# Nanobody design against a DUF1905 domain-containing protein

The starting design is a 126-residue nanobody (VHH) that sits across a strand and a helical surface of its target, a DUF1905 domain-containing protein from an Alphaproteobacteria bacterium. All structures and binding effects here are computed, not measured, and may be mistaken.

Target sequence: MDTLEYKFEAKVQQSSGRKATYFFVLVPEGESNHITHFSSHLMRGFKSLKVDVAAKKAEGKAGEKAGEKAGKEATWRSSIFPSDGKYLLLLNKEARKTAALDTDDKVQITLTILDL

Starting nanobody: QVQLVESGGGLVQAGGSLRLSCAVSGRTSSIRYVGWFRQAPGKEREFVATISWQVGASLYADSVKGRFTISRDTAKNMVFLQMNSLKIEDTALYYCAVFESSDTRGLTRPEYYNYWGQGTQVTVSS

Co-folded model of the target and the binder:
């Protein structure tokens, strides 16, 4: 039916500590609040949401140089989870390899919400 | 009061591209979404796409998904509709409109939009 889409830039973060190491981005506060409000009208509440993700490393001035291996756009199906007032999106190994993403990189994210 | 002025319509061959603009002015503090609707002769006004003013979240009708992209520039109070891979059935008068409600259940329904532009014609030829 209708397609709900969010586009934002986020920073790749890496978890540390006793849990397994994982990589993620946080959906910014404005977008997270919008997702929560929009979901409440659909009776989805506080649950995770299925998404299609497109991710591409954000280019800075240095990132525009041809000599740097720029990542391709990675696309995959995933979920976003509520975490401390924002949504969290995990970055799997395949996606990070395709998009050439590592900790502290800026990434352009397109989320398409599937559970409408 | 909110005023909307569309521009960018015209004649284009099938498979071509066109970019519509919507200039938004007046009391913009209550805007929640700005959307595009279209109306072909003899048909009802049809939802195309809408974008959240605050966060830029976009909603698309299935008929235009993957071909059309809505965007906004809040610094310039502009909303755009990039239309690619145009088809003859995309021929219509295109309107931009403002949605002010916090209840998004009416977001794809023209009767729930508060202010409207006069429209810009898009004609796709074979």
């Amino acid at each position: 039916m209708d397609t709900l889409e969010y586009k934002f830039e986020a920073k790749v973060q890496q978890s540390s500590g006793r849990k397994a190491t994982y990589f993620f981005v946080l959906v910014p506060e404005g977008e997270s609040n919008h997702i929560t409000h929009f979901s409440s009208h659909l009776m989805r509440g506080f649950k995770s949401l299925k998404v299609d993700v497109a991710a591409k490393k954000a280019e800075g001035k240095a990132g525009e140089k041809a000599g740097e291996k720029a990542g391709k756009e990675a696309t995959w199906r995933s979920s976003i989870f509520p975490s401390d007032g924002k949504y969290l999106l995990l970055l799997n190994k395949e996606a990070r390899k395709t998009a050439a993403l590592d900790t502290d990189d800026k990434v352009q994210i397109t989320l398409t919400i599937l559970d409408l | 009061q909110v005023q909307l002025v569309e521009s960018g319509g015209g004649l284009v061959q099938a498979g071509g591209s066109l970019r519509l603009s919507c200039a938004v002015s007046g009391r913009t503090s209550s805007i929640r979404y700005v959307g595009w609707f279209r109306q072909a002769p003899g048909k009802e006004r049809e939802f195309v796409a809408t974008i959240s003013w605050q966060v830029g979240a976009s909603l698309y009708a299935d008929s235009v998904k993957g071909r059309f992209t809505i965007s906004r520039d809040t610094a310039k109070n502009m909303v755009f509709l990039q239309m690619n891979s145009l088809k003859i059935e995309d021929t219509a008068l295109y309107y931009c409109a403002v949605f002010e409600s916090s209840d998004t259940r009416g977001l794809t329904r023209p009767e729930y939009y508060n202010y409207w532009g006069q429209g810009t014609q898009v004609t796709v030829s074979s």

Numbering is sequential along each chain, not by an antibody scheme. Binder S58 (CDR2) and Y60 (framework) form backbone hydrogen bonds with E5 and T3 of the target's strand. Nearby, binder A57, L59, D62 and K65 contact the target between M1 and Y6.

On the helical surface, binder V55 packs against target G30, E31 and H34, and binder Y33 hydrogen-bonds to H34. From CDR3, the S102 backbone hydrogen-bonds to target H37, while T104 and L107 rest on target F38.

Each trial mutates the baseline, the best design so far.

## 1. Y33→A

By the model's reckoning, Y33→A gives a far weaker binder than the baseline. The CDR1 tyrosine hydrogen-bonds to target H34, and with alanine the nanobody has no reliable pose. The loss of the hydroxyl, the ring or both could be responsible.

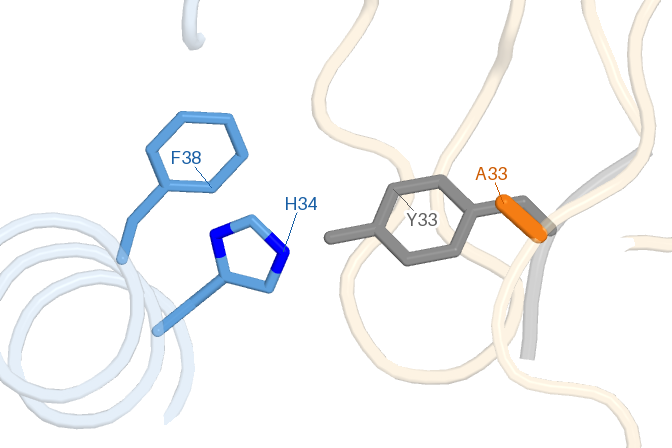
Y33→A near target H34 and F38, with the old side chain gray, the new one orange and target residues blue. Dashes in these pictures mark polar contacts in a single prediction; the text counts only contacts that most of the models share.

## 2. S58→D

S58→D is predicted to make the binder less potent. Serine pairs through its backbone with target E5, whereas the aspartate variant cannot be placed with confidence. A negative charge beside that glutamate may be repelled.

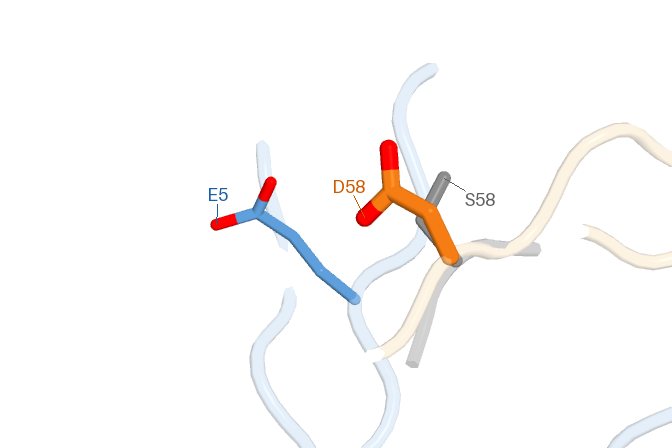
S58→D beside target E5.

## 3. L107→F

The computed outcome of L107→F is a large loss in target engagement. Leucine packs against target F38, but phenylalanine leaves no dependable pose. Although aromatic rings often pack well together, this one may be too bulky or rigid for the space.

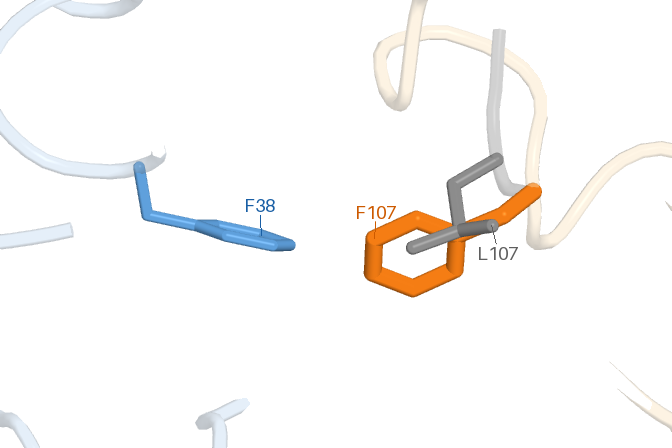
L107→F beside target F38.

## 4. S52→T

Binding-wise, the S52→T variant is predicted to be severely impaired. This CDR2 serine only grazes target H34, yet with threonine the binder's placement becomes uncertain. The extra methyl group might crowd the site or distort the loop.

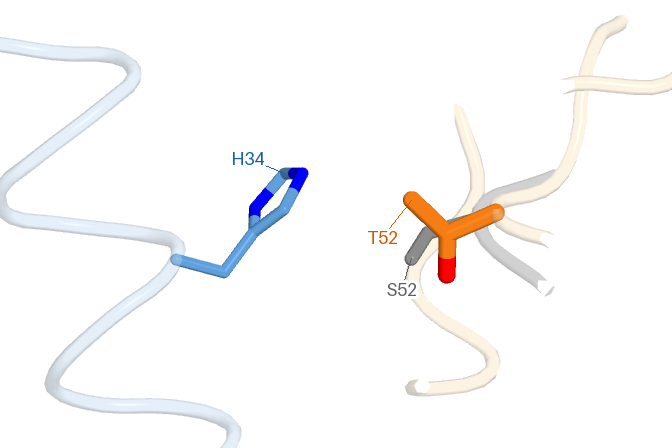
S52→T near target H34.

## 5. T104→L

Set against the baseline, the T104→L variant is a weaker binder in the model. Threonine rests on target F38, and the leucine variant finds no convincing pose. The added bulk or the missing hydroxyl could be the cause.

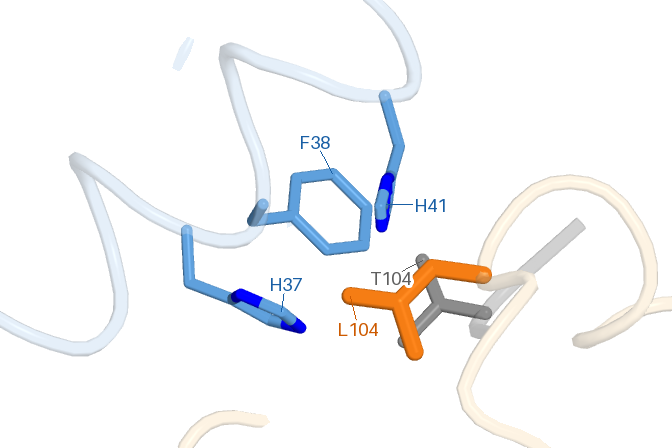
T104→L near target H37, F38 and H41.

## 6. G56→S

By the model's reckoning, G56→S gives a far stronger binder. The CDR2 glycine only brushes target E5. Serine pairs backbone to backbone with target K7, also hydrogen-bonds to the K7 backbone through its side chain, and packs against that residue. Its own backbone bonds to target E31 as well.

The small polar residue appears to extend the strand pairing and tie it to the helix. This variant becomes the baseline.

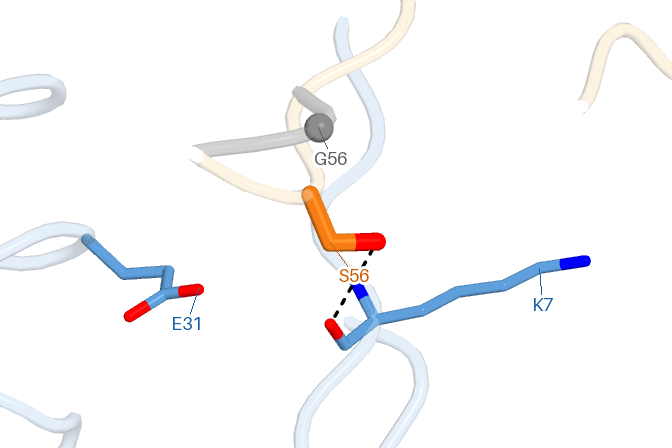
G56→S with target K7 and E31.

## 7. D103→K

D103→K is expected to render the binder less potent. Neither aspartate nor lysine keeps a steady contact with the target from this CDR3 position, so the contacts do not explain the cost of reversing the charge.

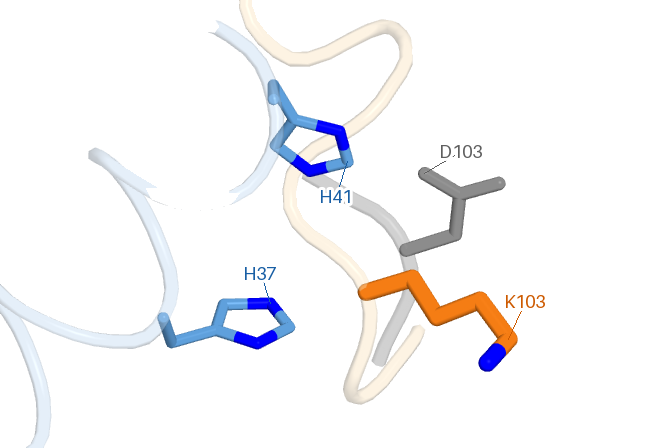
D103→K near target H37 and H41.

## 8. D103→P

For target engagement, the predicted outcome of D103→P is a large loss. Proline, like aspartate, makes no lasting contact, but binder S56 loses its side-chain hydrogen bond to the target K7 backbone. Proline may reshape CDR3 and shift the binder, and the lysine result suggests that aspartate itself also has some indirect role.

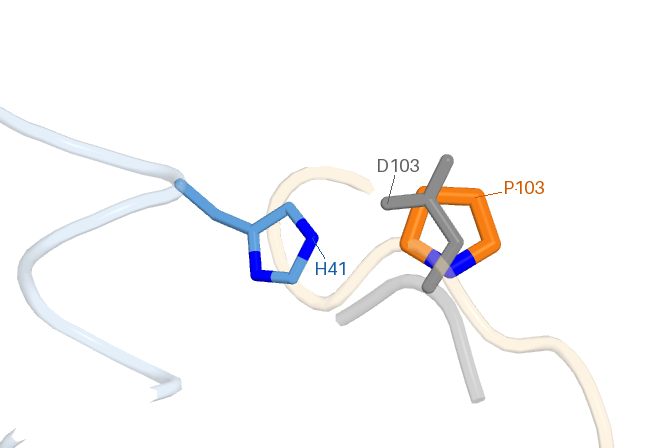
D103→P near target H41.

## 9. S102→G

Binding-wise, the S102→G variant is modelled as essentially unchanged. In the current baseline, serine only skims target H37, and glycine has no steady contact. There seems to be little to lose here, and serine stays.

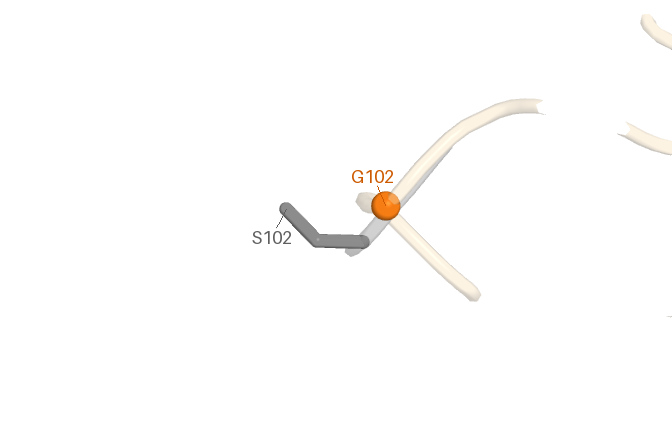
S102→G, with no target residue close enough to draw.

## 10. T104→L

Set against the baseline that now carries S56, the T104→L variant is predicted to be a weaker binder. This time leucine packs against target H37 and H41 as well as F38, which threonine already touches. The wider contact brings no benefit, and the results on both backgrounds suggest that a small polar residue suits this histidine-lined spot better.

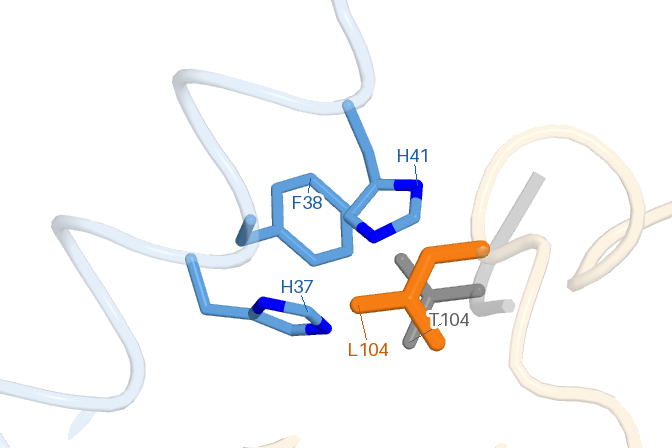
T104→L with target H37, F38 and H41.

## 11. A57→G

By the model's reckoning, A57→G gives a weaker binder. Alanine packs against target Y6 and H34, whereas glycine hardly reaches E5 and Y6. Binder S56 gains packing on target E31 but loses its backbone pairing with K7. The alanine methyl probably fills a gap between strand and helix, and glycine may also loosen CDR2.

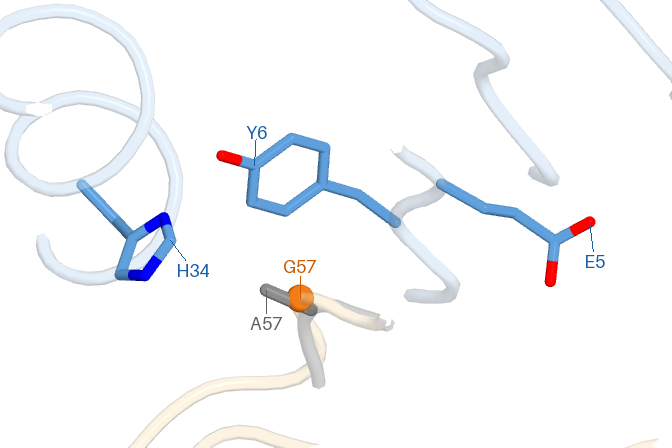
A57→G with target E5, Y6 and H34.

## 12. R105→K

R105→K leaves the binder's predicted potency about where it was. Arginine packs against target H41, while lysine keeps the positive charge without a stable contact. That packing appears to contribute little, and arginine is retained.

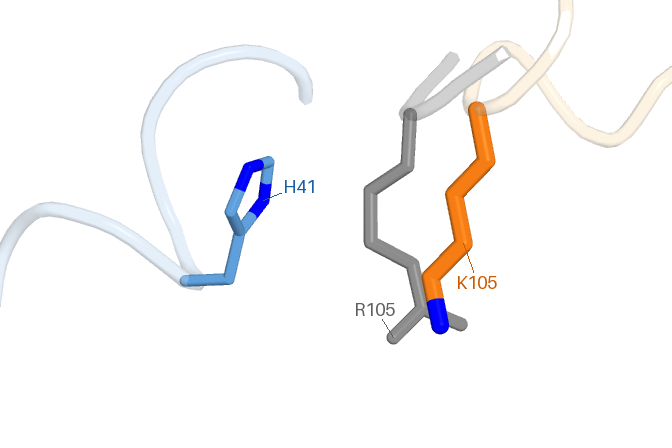
R105→K near target H41.

## 13. S56→T

The modelled outcome of S56→T is no real change in target engagement. Threonine keeps the side-chain bond to the target K7 backbone, the packing on K7 and the backbone bond to target E31. It loses the backbone pairing with K7 but adds a side-chain bond to E31. The exchange seems to balance out, and serine stays.

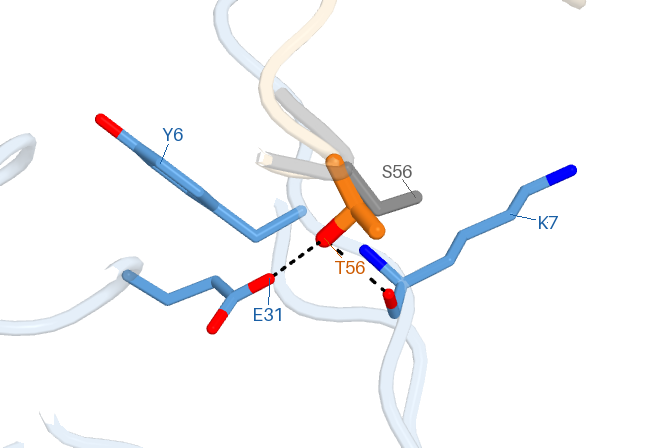
S56→T with target Y6, K7 and E31.

## 14. L107→E

Binding-wise, the L107→E variant is predicted to be about unchanged. Glutamate makes only glancing contact with target F38, where leucine packs. Meanwhile, binder L59 gains packing on F38 and loses it on target D2 and T3, which may compensate.

Leucine stays, but its contact looks dispensable. The earlier phenylalanine result, though on a different baseline, probably reflects poor shape.

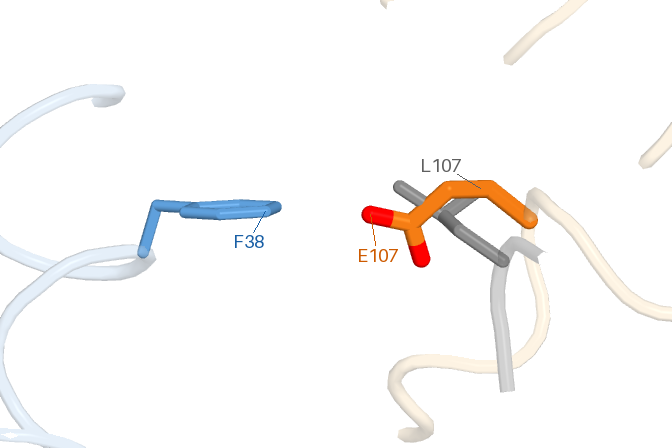
L107→E near target F38.

## 15. S58→M

Set against the baseline, the S58→M variant is computed to be a stronger binder. Methionine preserves serine's backbone pairing with target E5 and adds packing against E5, Y6 and K7. Its long, flexible side chain can plausibly lie along the nonpolar parts of these residues without bringing in a charge, as aspartate does. This variant becomes the baseline.

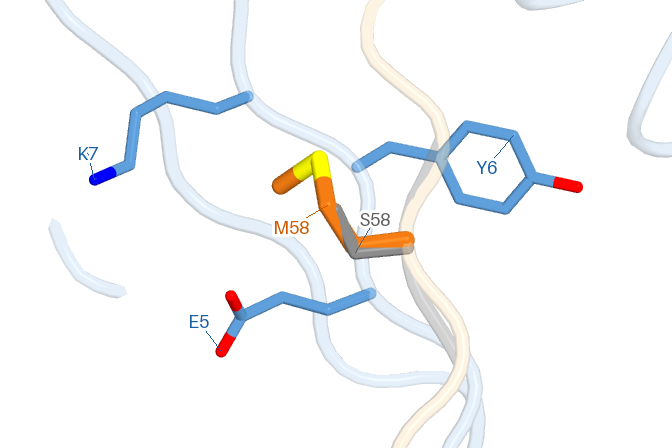
S58→M with target E5, Y6 and K7.

## 16. S101→N

By the model's reckoning, S101→N gives about as good a binder as the baseline. Neither residue holds a contact with the target from this CDR3 position. Binder S56 picks up packing on target K7 relative to this baseline, without evident benefit, and the mutation is not kept.

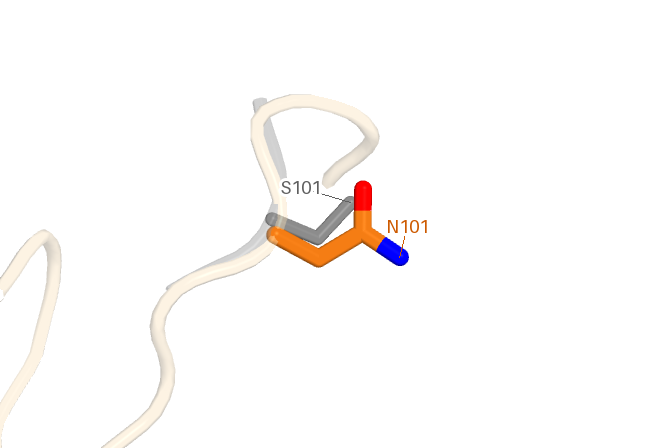
S101→N, with no target residue close enough to draw.

## 17. M58→T

M58→T is predicted to render the binder far less potent. Threonine keeps the backbone pairing with target E5 but gives up methionine's packing on E5, Y6 and K7. Binder Y60 also loses its packing on E5, while binder R105 gains contact with target H41. Threonine generally suits strands, but it seems too short to cover this one.

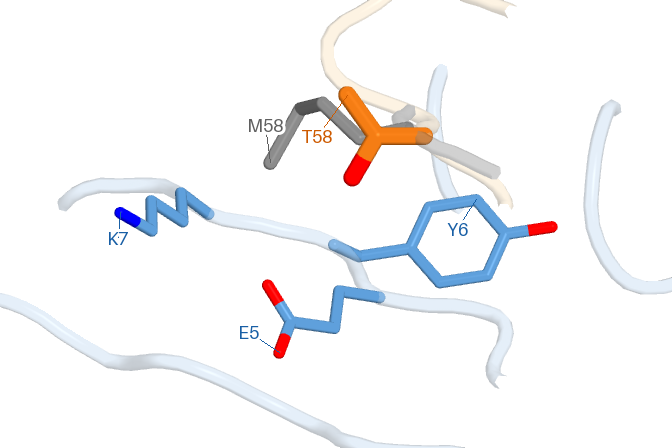
M58→T with target E5, Y6 and K7.

## 18. F99→R

The predicted outcome of F99→R is an improvement in target engagement. Neither phenylalanine nor arginine steadily touches the target. Further along CDR3, however, binder T104 gains packing on target H34 and binder R105 on target H41. The effect is probably indirect, through the way the loop sits. This variant becomes the baseline.

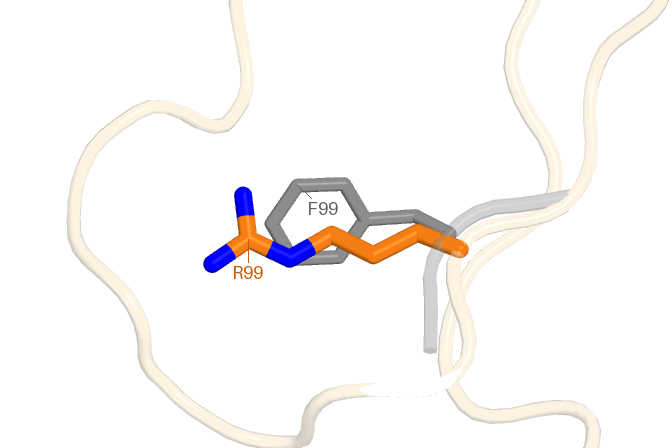
F99→R, with no target residue close enough to draw.

## The best design

The best design carries G56→S, S58→M and F99→R. It is predicted to bind far better than the starting nanobody, with a confidently modelled interface.

Final nanobody: QVQLVESGGGLVQAGGSLRLSCAVSGRTSSIRYVGWFRQAPGKEREFVATISWQVSAMLYADSVKGRFTISRDTAKNMVFLQMNSLKIEDTALYYCAVRESSDTRGLTRPEYYNYWGQGTQVTVSS

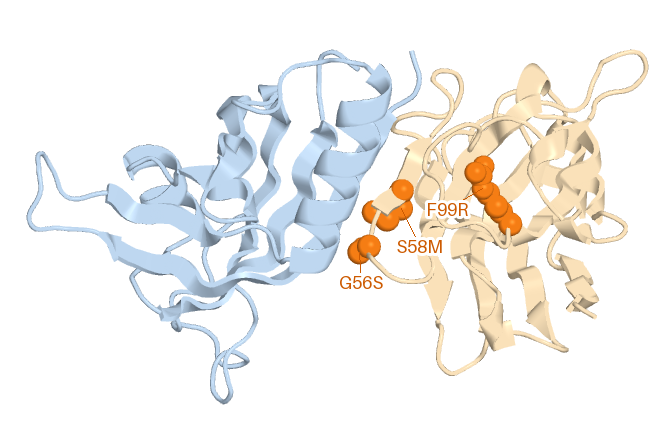
The whole final complex, with the target pale blue, the binder pale orange and the side chains that differ from the start as orange spheres.

## What the target wants from a binder

Along the target's T3–K7 strand, the predictions favor backbone pairing from binder positions 56, 58 and 60, reinforced by side chains. Position 56 does well with serine or threonine, whose hydroxyl reaches the K7 backbone. Position 57 prefers alanine to glycine against target Y6 and H34. Position 58 favors long, uncharged methionine, while aspartate and threonine fare poorly.

On the helical surface, they favor keeping binder Y33 and the small S52 near target H34. They also favor threonine over leucine at binder position 104, where the final design packs on target H34 and F38 and hydrogen-bonds to H41. Binder position 107, beside F38, accepts leucine or glutamate, but phenylalanine is best avoided.

Within CDR3, positions 101, 102 and 105 tolerate the modest changes tried. Other residues matter without a steady target contact: the predictions favor arginine over phenylalanine at 99, and aspartate over lysine or especially proline at 103.